The target was the bacterial ascorbate-specific PTS system EIIA component.

Target sequence: MSRKLNFLENLIENDSILLQQEASNWQEAIKLSTNLLEKAKIINQNYYLNILESTAKYGPYYVIIDGFAMPHASGTSDSVFGNGFSLVTLKNPVVFENNVKVSVLVCVAAIDGETHTKIAIPQLVAIFESPENIAKITSFQTKEQVIDFISKIDYTKYL

Starting minibinder sequence: HNYSLFEAVAALFYYFTFADDKGDEEAQEKVNEMVSIIVDLVKKYKLKLAKAQARFFAGVIKNDENLLPEVREALKKVVEEYKREQ

A model of the two together, with the target as the first chain:
């Protein structure tokens, strides 16, 4: 692998940005984010089911910052076929079991633990550690606004 | 690589569910490593856990029979301190 997975380039390549959506509950919100990766052939339906199963077992482990969730599960060759991200924003936040409201979801799929831990997650940290970035991204109405905003963030700084 | 708590917890989750579901010895070594890193971060920087993190850590303590004894005890203390602060 001569080029590292890049958050914004991957979103554009996969057409996996979906803004200002409605979701009635956290399960529906997660499904919106995994559907984009299913459409891109990065995952199959089992990945979504694995996230739900892990949530039942361990709670919403992927919700640790106000406003932001990064749905993910351990990937195997029978559920994850590539590395990728999706980005979903919600018109109205959904509440997770830990009483955190979420308006931005980034679904993360990675073919192995090293890609997940050392490449994918550090890019998300660089962007979403800032409450201001979460608020701005939540507010955008068009993909072009999101792409332009994120393009100005040095999100590879922790790589 | 310097881990943030966010990164270390995400890594722990990945390796823990893989170790738990598949019995993978290399994943278990990573679990022990990531728990140690998390404990050190929380202690060094006096970090406050999110409720979801504390719940996940309690699940790891309960379900991972292969945590090193000293690693298990250190994680237990982190969870216990969270509970006292509630």
């Amino acid at each position: 692998m001569s080029r590292k997975l890049n958050f914004l380039e991957n979103l554009i390549e996969n057409d996996s940005i979906l803004l200002q959506q409605e979701a009635s509950n956290w399960q529906e919100a997660i499904k919106l984010s995994t559907n984009l990766l299913e459409k891109a052939k990065i995952i199959n339906q089992n990945y979504y089911l694995n996230i739900l199963e892990s949530t039942a077992k361990y709670g919403p482990y992927y919700v640790i910052i106000d406003g932001f969730a990064m749905p993910h599960a351990s990937g195997t060759s029978d559920s994850v076929f590539g590395n990728g991200f999706s980005l979903v924003t919600l018109k109205n936040p959904v509440v997770f079991e830990n009483n955190v409201k979420v308006s931005v979801l980034v679904c993360v799929a990675a073919i192995d633990g090293e890609t997940h831990t050392k490449i994918a997650i550090p890019q998300l940290v660089a962007i979403f550690e800032s409450p201001e970035n979460i608020a701005k991204i939540t507010s955008f109405q068009t993909k072009e606004q999101v792409i332009d905003f994120i393009s100005k963030i040095d999100y590879t700084k922790y790589l | 690589h310097n881990y943030s708590l966010f990164e270390a917890v995400a890594a722990l989750f990945y390796y823990f569910t893989f170790a738990d579901d598949k019995g993978d010895e290399e994943a278990q070594e990573k679990v022990n490593e990531m728990v140690s890193i998390i404990v050190d971060l929380v202690k060094k920087y006096k970090l406050k856990l999110a409720k979801a993190q504390a719940r996940f850590f309690a699940g790891v303590i309960k379900n991972d029979e292969n945590l090193l004894p000293e690693v298990r005890e250190a994680l237990k203390k982190v969870v216990e301190e969270y509970k006292r602060e509630q």

Every structure and effect on binding described here was computed, so each is a plausible estimate and not a measurement.

The first step combined Q53R and R55Q in helix 3, and the resulting binder was predicted to stick to the target about as well as the starting design. Gln53 had rested against target Ile64, which the new arginine only grazed. Arg55 had contacted target Tyr58 and Gly59 and formed a salt bridge with Glu97, whereas its replacement lay against target Asn98. The salt bridge thus seemed dispensable, at least in this pairing. The starting design remained the incumbent, the best so far and the basis for the next step.

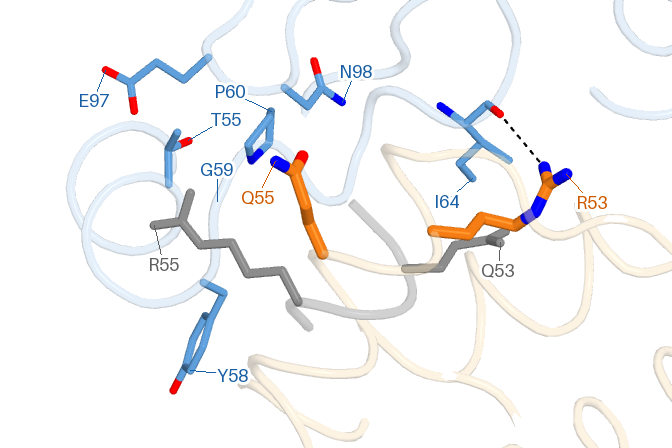
Q53R and R55Q are shown near target Tyr58, Ile64, Glu97 and Asn98, with old side chains gray, new ones orange and target residues blue. Throughout, dashed lines are the polar contacts of just the one model drawn; only those that persist from model to model count as bonds in the text.

For the A11L variant, in helix 1, the predicted strength of binding grew. Alanine had reached only target Thr117, while leucine spanned both Thr117 and Ile121, about a turn apart on a target helix. The longer side chain probably buried more nonpolar surface. Binder Tyr14 and Tyr15 also settled against target Thr117, and binder Ser4 gained a hydrogen bond to target Glu129, although hydrogen bonds to target Gly113 and Tyr58 and a contact with Met70 were lost. This variant became the incumbent.

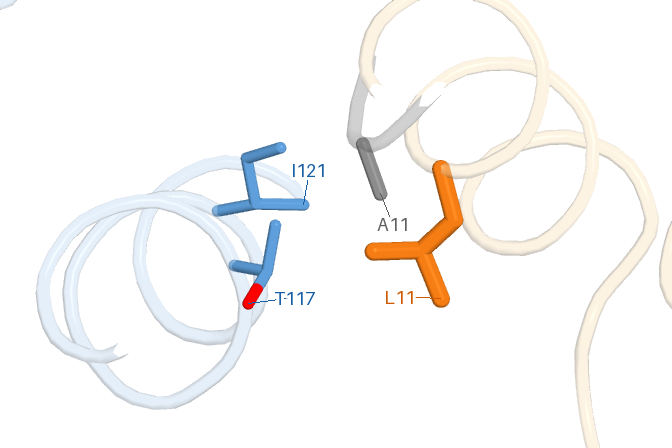
A11L is shown beside target Thr117 and Ile121.

Next, A10F in helix 1 and A52K in helix 3 together produced far weaker predicted binding. Ala10 had lightly touched target Ile64, Met70 and Ile121, and Ala52 had nestled against target Val63, Ile64 and Val100. The variant could not be placed reliably on the target, leaving no new contacts to inspect. Phenylalanine may have been too bulky, or lysine may have brought a long, charged chain into a snug nonpolar site, but the step could not separate these explanations. Both mutations were dropped.

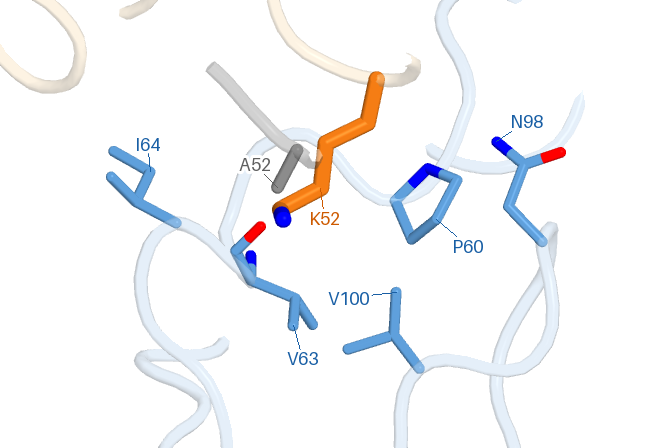
A52K is shown with target Pro60, Val63, Ile64, Asn98 and Val100.

Once F6R and F56V were made, the binder was expected to grip the target far more loosely than the incumbent did. Phe6, in helix 1, had occupied a largely hydrophobic patch formed by target Ile64, Ile65, Phe68, Val125, Phe128 and Glu129. Phe56, in helix 3, had leaned on target Tyr61. No dependable bound arrangement emerged for the variant. Burying arginine's charge is usually costly, and valine has less reach than an aromatic ring, so either mutation could have contributed. Neither was kept.

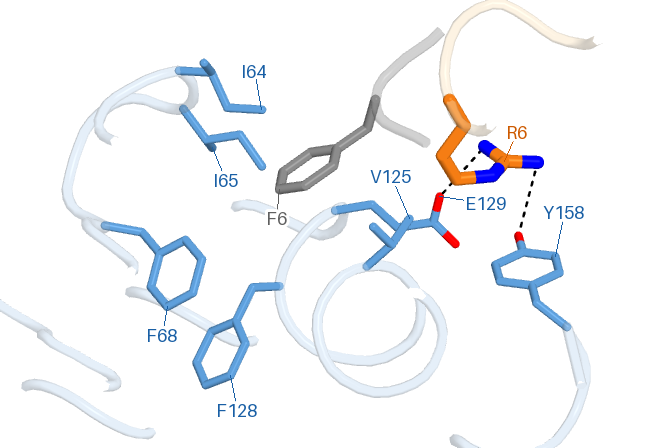
F6R is shown among target Ile64, Ile65, Phe68, Val125, Phe128 and Glu129.

A10V rendered the modelled binder no more or less sticky toward the target. Valine turned alanine's glancing contacts with target Ile64, Met70 and Ile121 into firmer packing. Elsewhere, binder Asp20 engaged target Lys57 and Tyr58, while binder Ser4 lost its hydrogen bond and binder Phe18 lost some packing. The site apparently had room for a slightly larger nonpolar group, but filling it brought no net benefit, and Ala10 stayed.

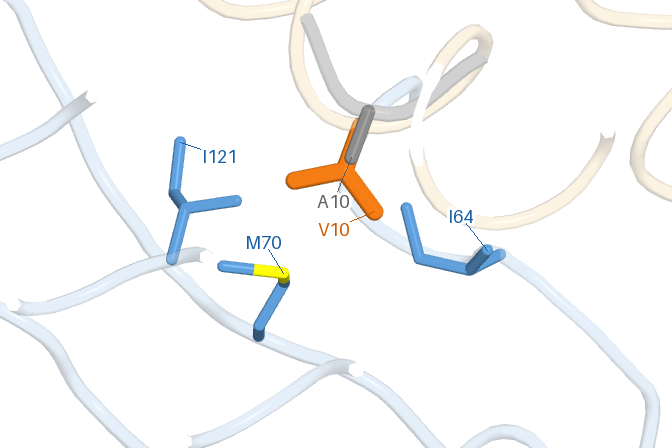
A10V is shown with target Ile64, Met70 and Ile121.

The binder bearing F6D was predicted to stick to the target far worse than the incumbent. With aspartate replacing the ring that had sat among target Ile64, Ile65, Phe68, Val125 and Phe128, no trustworthy complex was obtained. A short carboxylate covers little nonpolar surface and is expensive to strip of water. This single mutation showed how sensitive position 6 was, and a need for hydrophobic packing there would also fit the earlier result involving arginine. Phe6 was retained.

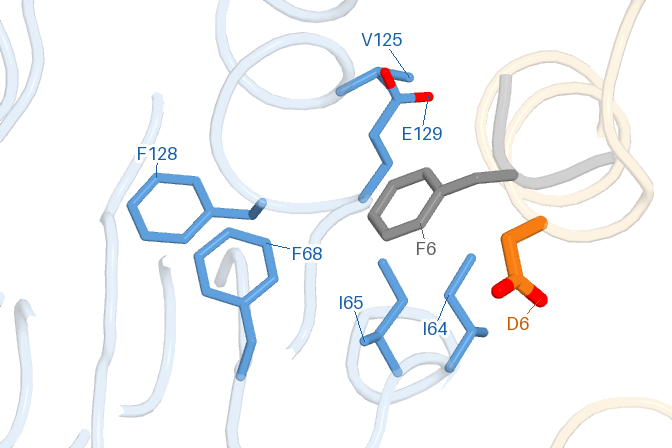
F6D is shown among target Ile64, Ile65, Phe68, Val125, Phe128 and Glu129.

With D20M in helix 1 and R55V in helix 3, the computed strength of binding grew. Asp20 had lacked a steady partner in the incumbent, whereas methionine lay against target Tyr58, a natural match for a flexible, sulfur-containing chain. Arg55 had by now been resting on target Asn98, which valine only brushed. Binder Asp21 gained a salt bridge to target Lys57 and a hydrogen bond to Tyr58, and binder Ala50 met target Ile65. Although the methionine contact offered a tempting explanation, neither mutation was tested alone. Both entered the new incumbent.

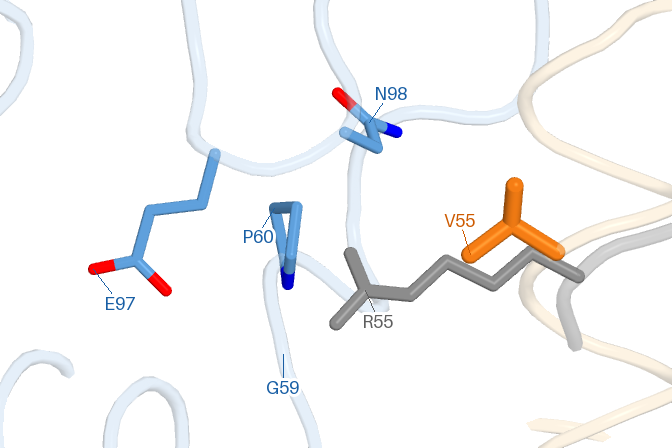
R55V is shown near target Gly59, Pro60, Glu97 and Asn98.

What F56L produced was weaker predicted binding. The helix 3 phenylalanine had packed against target Tyr61, but leucine found no lasting contact. Some contacts appeared elsewhere, while binder Leu11, Tyr15 and Ala50 lost theirs with target Ile121, Thr117 and Ile65, respectively. Being hydrophobic was apparently not enough at position 56, where the ring's reach and flat face probably mattered, a reading also compatible with the earlier pair containing F56V. The incumbent kept Phe56.

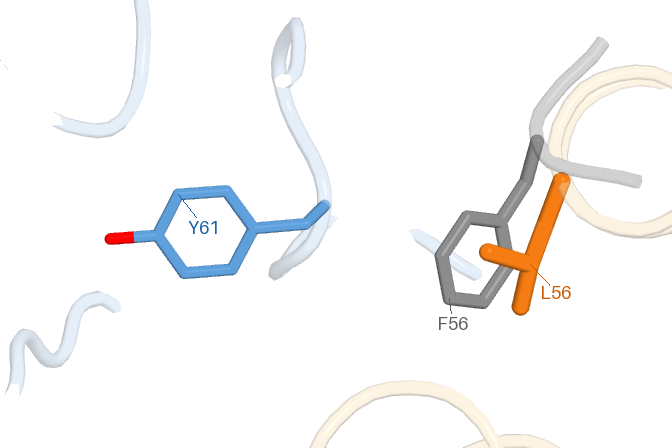
F56L is shown beside target Tyr61.

Once F13S was made in helix 1, the binder was predicted to grip the target far more tightly than the incumbent did. Phenylalanine had simply rested on target Tyr61. Serine formed hydrogen bonds to the backbone of that tyrosine and to target His72, and its own backbone also bonded to His72. The small hydroxyl-bearing residue probably let the helix reach polar groups that the ring had obstructed. Binder Ala10, Phe16 and Lys22 gained packing on target Ile64, Tyr61 and Ser74, respectively, though binder Asp21 lost its salt bridge. F13S was carried forward.

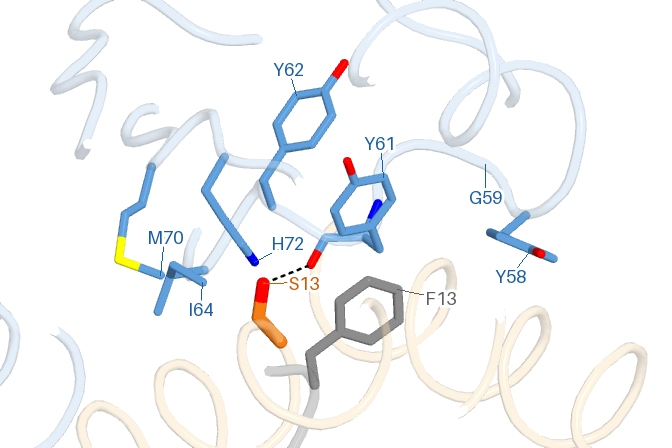
F13S is shown with target Tyr58, Tyr61, Tyr62, Ile64, Met70 and His72.

Together, T17P and V55S left the modelled binder about as sticky as before. In helix 1, Thr17 had touched target Tyr61 and Ser74, and proline kept the former while trading the latter for Ala73. In helix 3, Val55 had come to lie against target Pro60, Asn98 and Val100, and serine replaced that packing with a hydrogen bond to Asn98. Proline often disturbs helices, yet the pair showed no net penalty, which the contacts did not fully explain. Neither mutation was adopted.

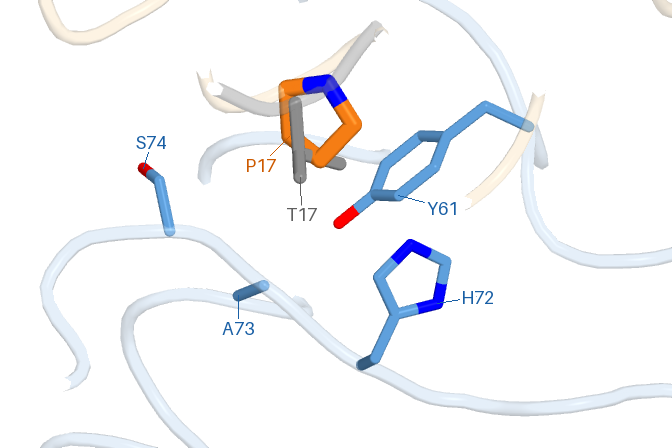
T17P is shown near target Tyr61, His72, Ala73 and Ser74.

The binder carrying E7F in helix 1 was expected to stick about as well as the incumbent. Glutamate had contacted only target Val125, while phenylalanine also reached Ile121, Pro122 and Tyr158. However, binder Ala10 lost touch with target Ile121, as did binder Ala50 with target Asp66. Those losses may have offset the broader coverage, illustrating why a mutation has to be judged across the whole interface. Glu7 remained.

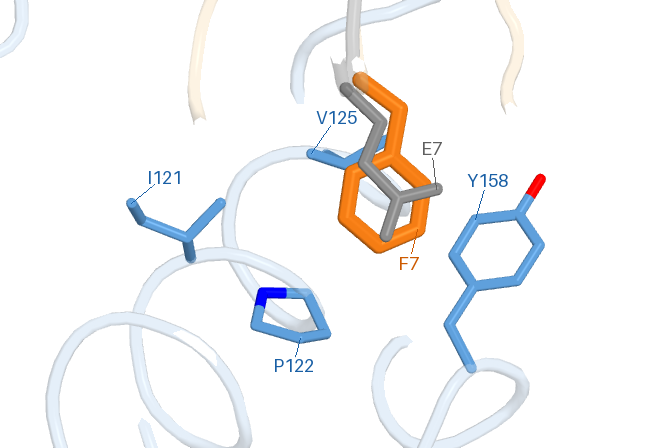
E7F is shown with target Ile121, Pro122, Val125 and Tyr158.

For the F16W variant, the predicted strength of binding held steady. Both rings at this helix 1 position lay against target Tyr58 and Tyr61, so the larger tryptophan found no new partner, and binder Asp21 ceased packing against target Tyr58. Phenylalanine seemed to supply enough aromatic surface already, and it stayed.

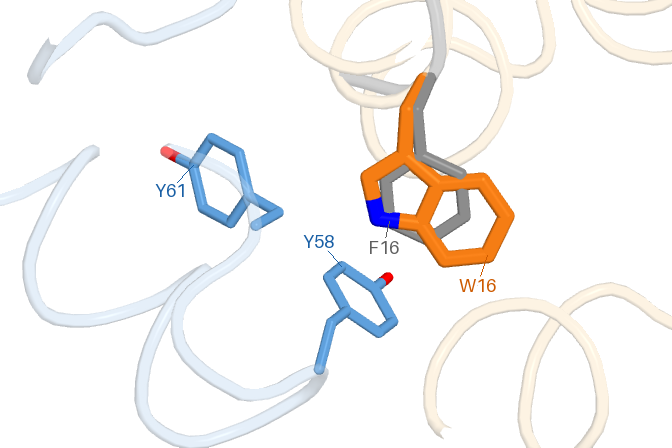
F16W is shown beside target Tyr58 and Tyr61.

T17Q yielded essentially unaltered binding in the prediction. Glutamine preserved threonine's contacts with target Tyr61 and Ser74, added Ala73, and formed hydrogen bonds to target Ser54 and the Ser74 backbone. Meanwhile binder Asp21, a helical turn away, lost its hydrogen bonds to target Ser54 and Tyr58 along with its packing on that tyrosine. One set of polar interactions had apparently replaced another of similar worth, and the incumbent stood.

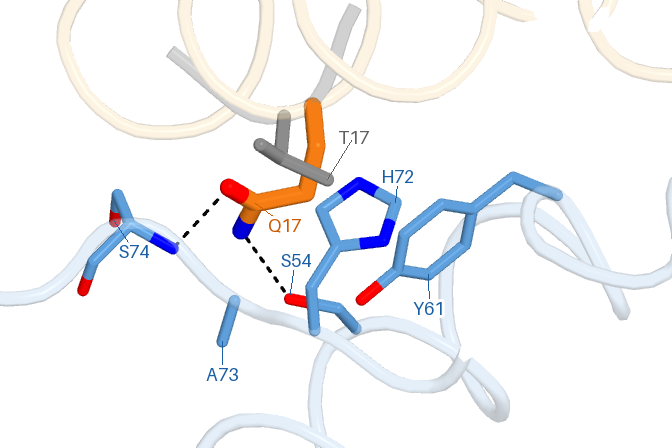
T17Q is shown with target Ser54, Tyr61, His72, Ala73 and Ser74.

After Y15F, the modelled binder gripped the target about as tightly as the incumbent did. This helix 1 ring lay against target Thr117 with or without its hydroxyl group, suggesting that the hydroxyl contributed little. Binder Ala50 lost its contact with target Asp66 at no evident cost. Tyr15 was kept.

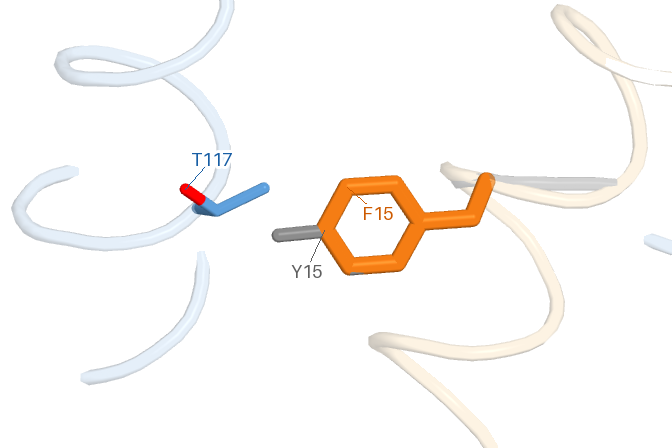
Y15F is shown beside target Thr117.

F18E, also in helix 1, made the binder neither more nor less sticky in the prediction. Phenylalanine had packed against target Ser74, and glutamate formed a hydrogen bond to it instead. This small polar loop residue seemed to accept either kind of partner about equally, and the mutation was not carried forward.

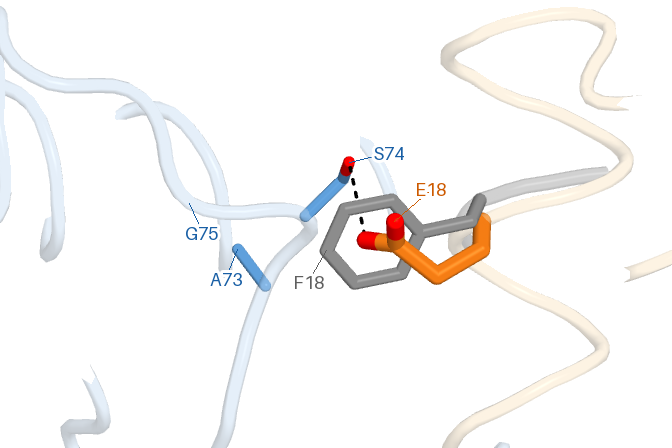
F18E is shown near target Ala73, Ser74 and Gly75.

The binder bearing A50V, in the loop before helix 3, was predicted to stick about as well as the incumbent. Valine touched the same target residues as alanine, Ile65 and Asp66. Binder Ala10 gained a contact with target Met70, while the backbone of binder Lys51 lost a hydrogen bond to target Asp66. The extra bulk appeared to offer no net advantage, so Ala50 stayed.

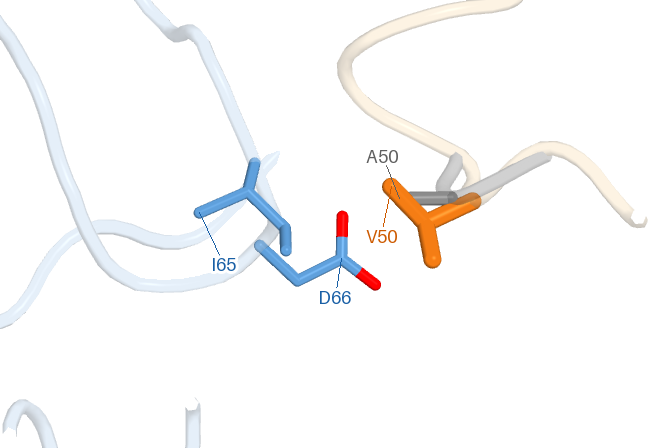
A50V is shown beside target Ile65 and Asp66.

The best design overall was therefore the incumbent established by F13S. It carried A11L, F13S, D20M and R55V, and was predicted to bind far better than the starting design, with a confidently modelled interface.

Final sequence: HNYSLFEAVALLSYYFTFAMDKGDEEAQEKVNEMVSIIVDLVKKYKLKLAKAQAVFFAGVIKNDENLLPEVREALKKVVEEYKREQ

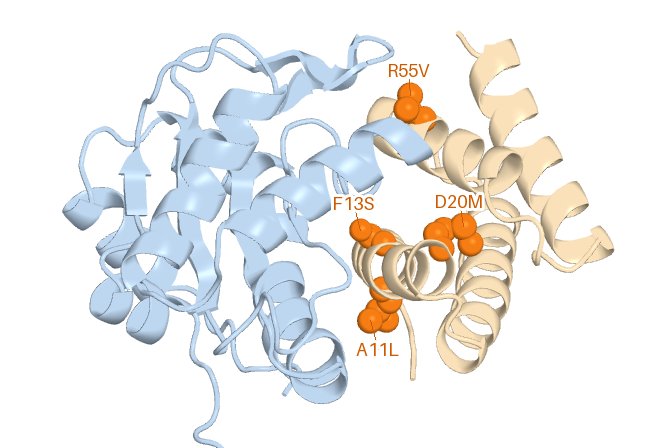
The final complex is shown with the target pale blue, the binder pale orange and the side chains changed by A11L, F13S, D20M and R55V as orange spheres.

Taken together, the predictions favored a binder whose helix 1 combined hydrophobic anchors with a small polar residue. They favored phenylalanine at position 6 for the patch around target Ile64, Ile65, Phe68, Val125 and Phe128, and leucine over alanine at 11 for target Thr117 and Ile121. The largest predicted gain came from serine at 13, hydrogen bonding to target His72 and the Tyr61 backbone. Around target Tyr58 and Tyr61, the best design placed aromatic rings at 16 and 56 and methionine at 20, the last supported only jointly with valine at 55. In helix 3, binder Ala52 fitted against target Val63 and Ile65, and the backbone at positions 51 and 52 bonded to target Asp66.

The predictions argued against a charged residue at binder position 6, a smaller aliphatic one at 56, and the combination of phenylalanine at 10 with lysine at 52. Positions 7, 15, 16, 17, 18 and 50 tolerated the substitutions tried, as did position 10 with valine, but extra bulk or hydrogen bonds there did not improve predicted binding.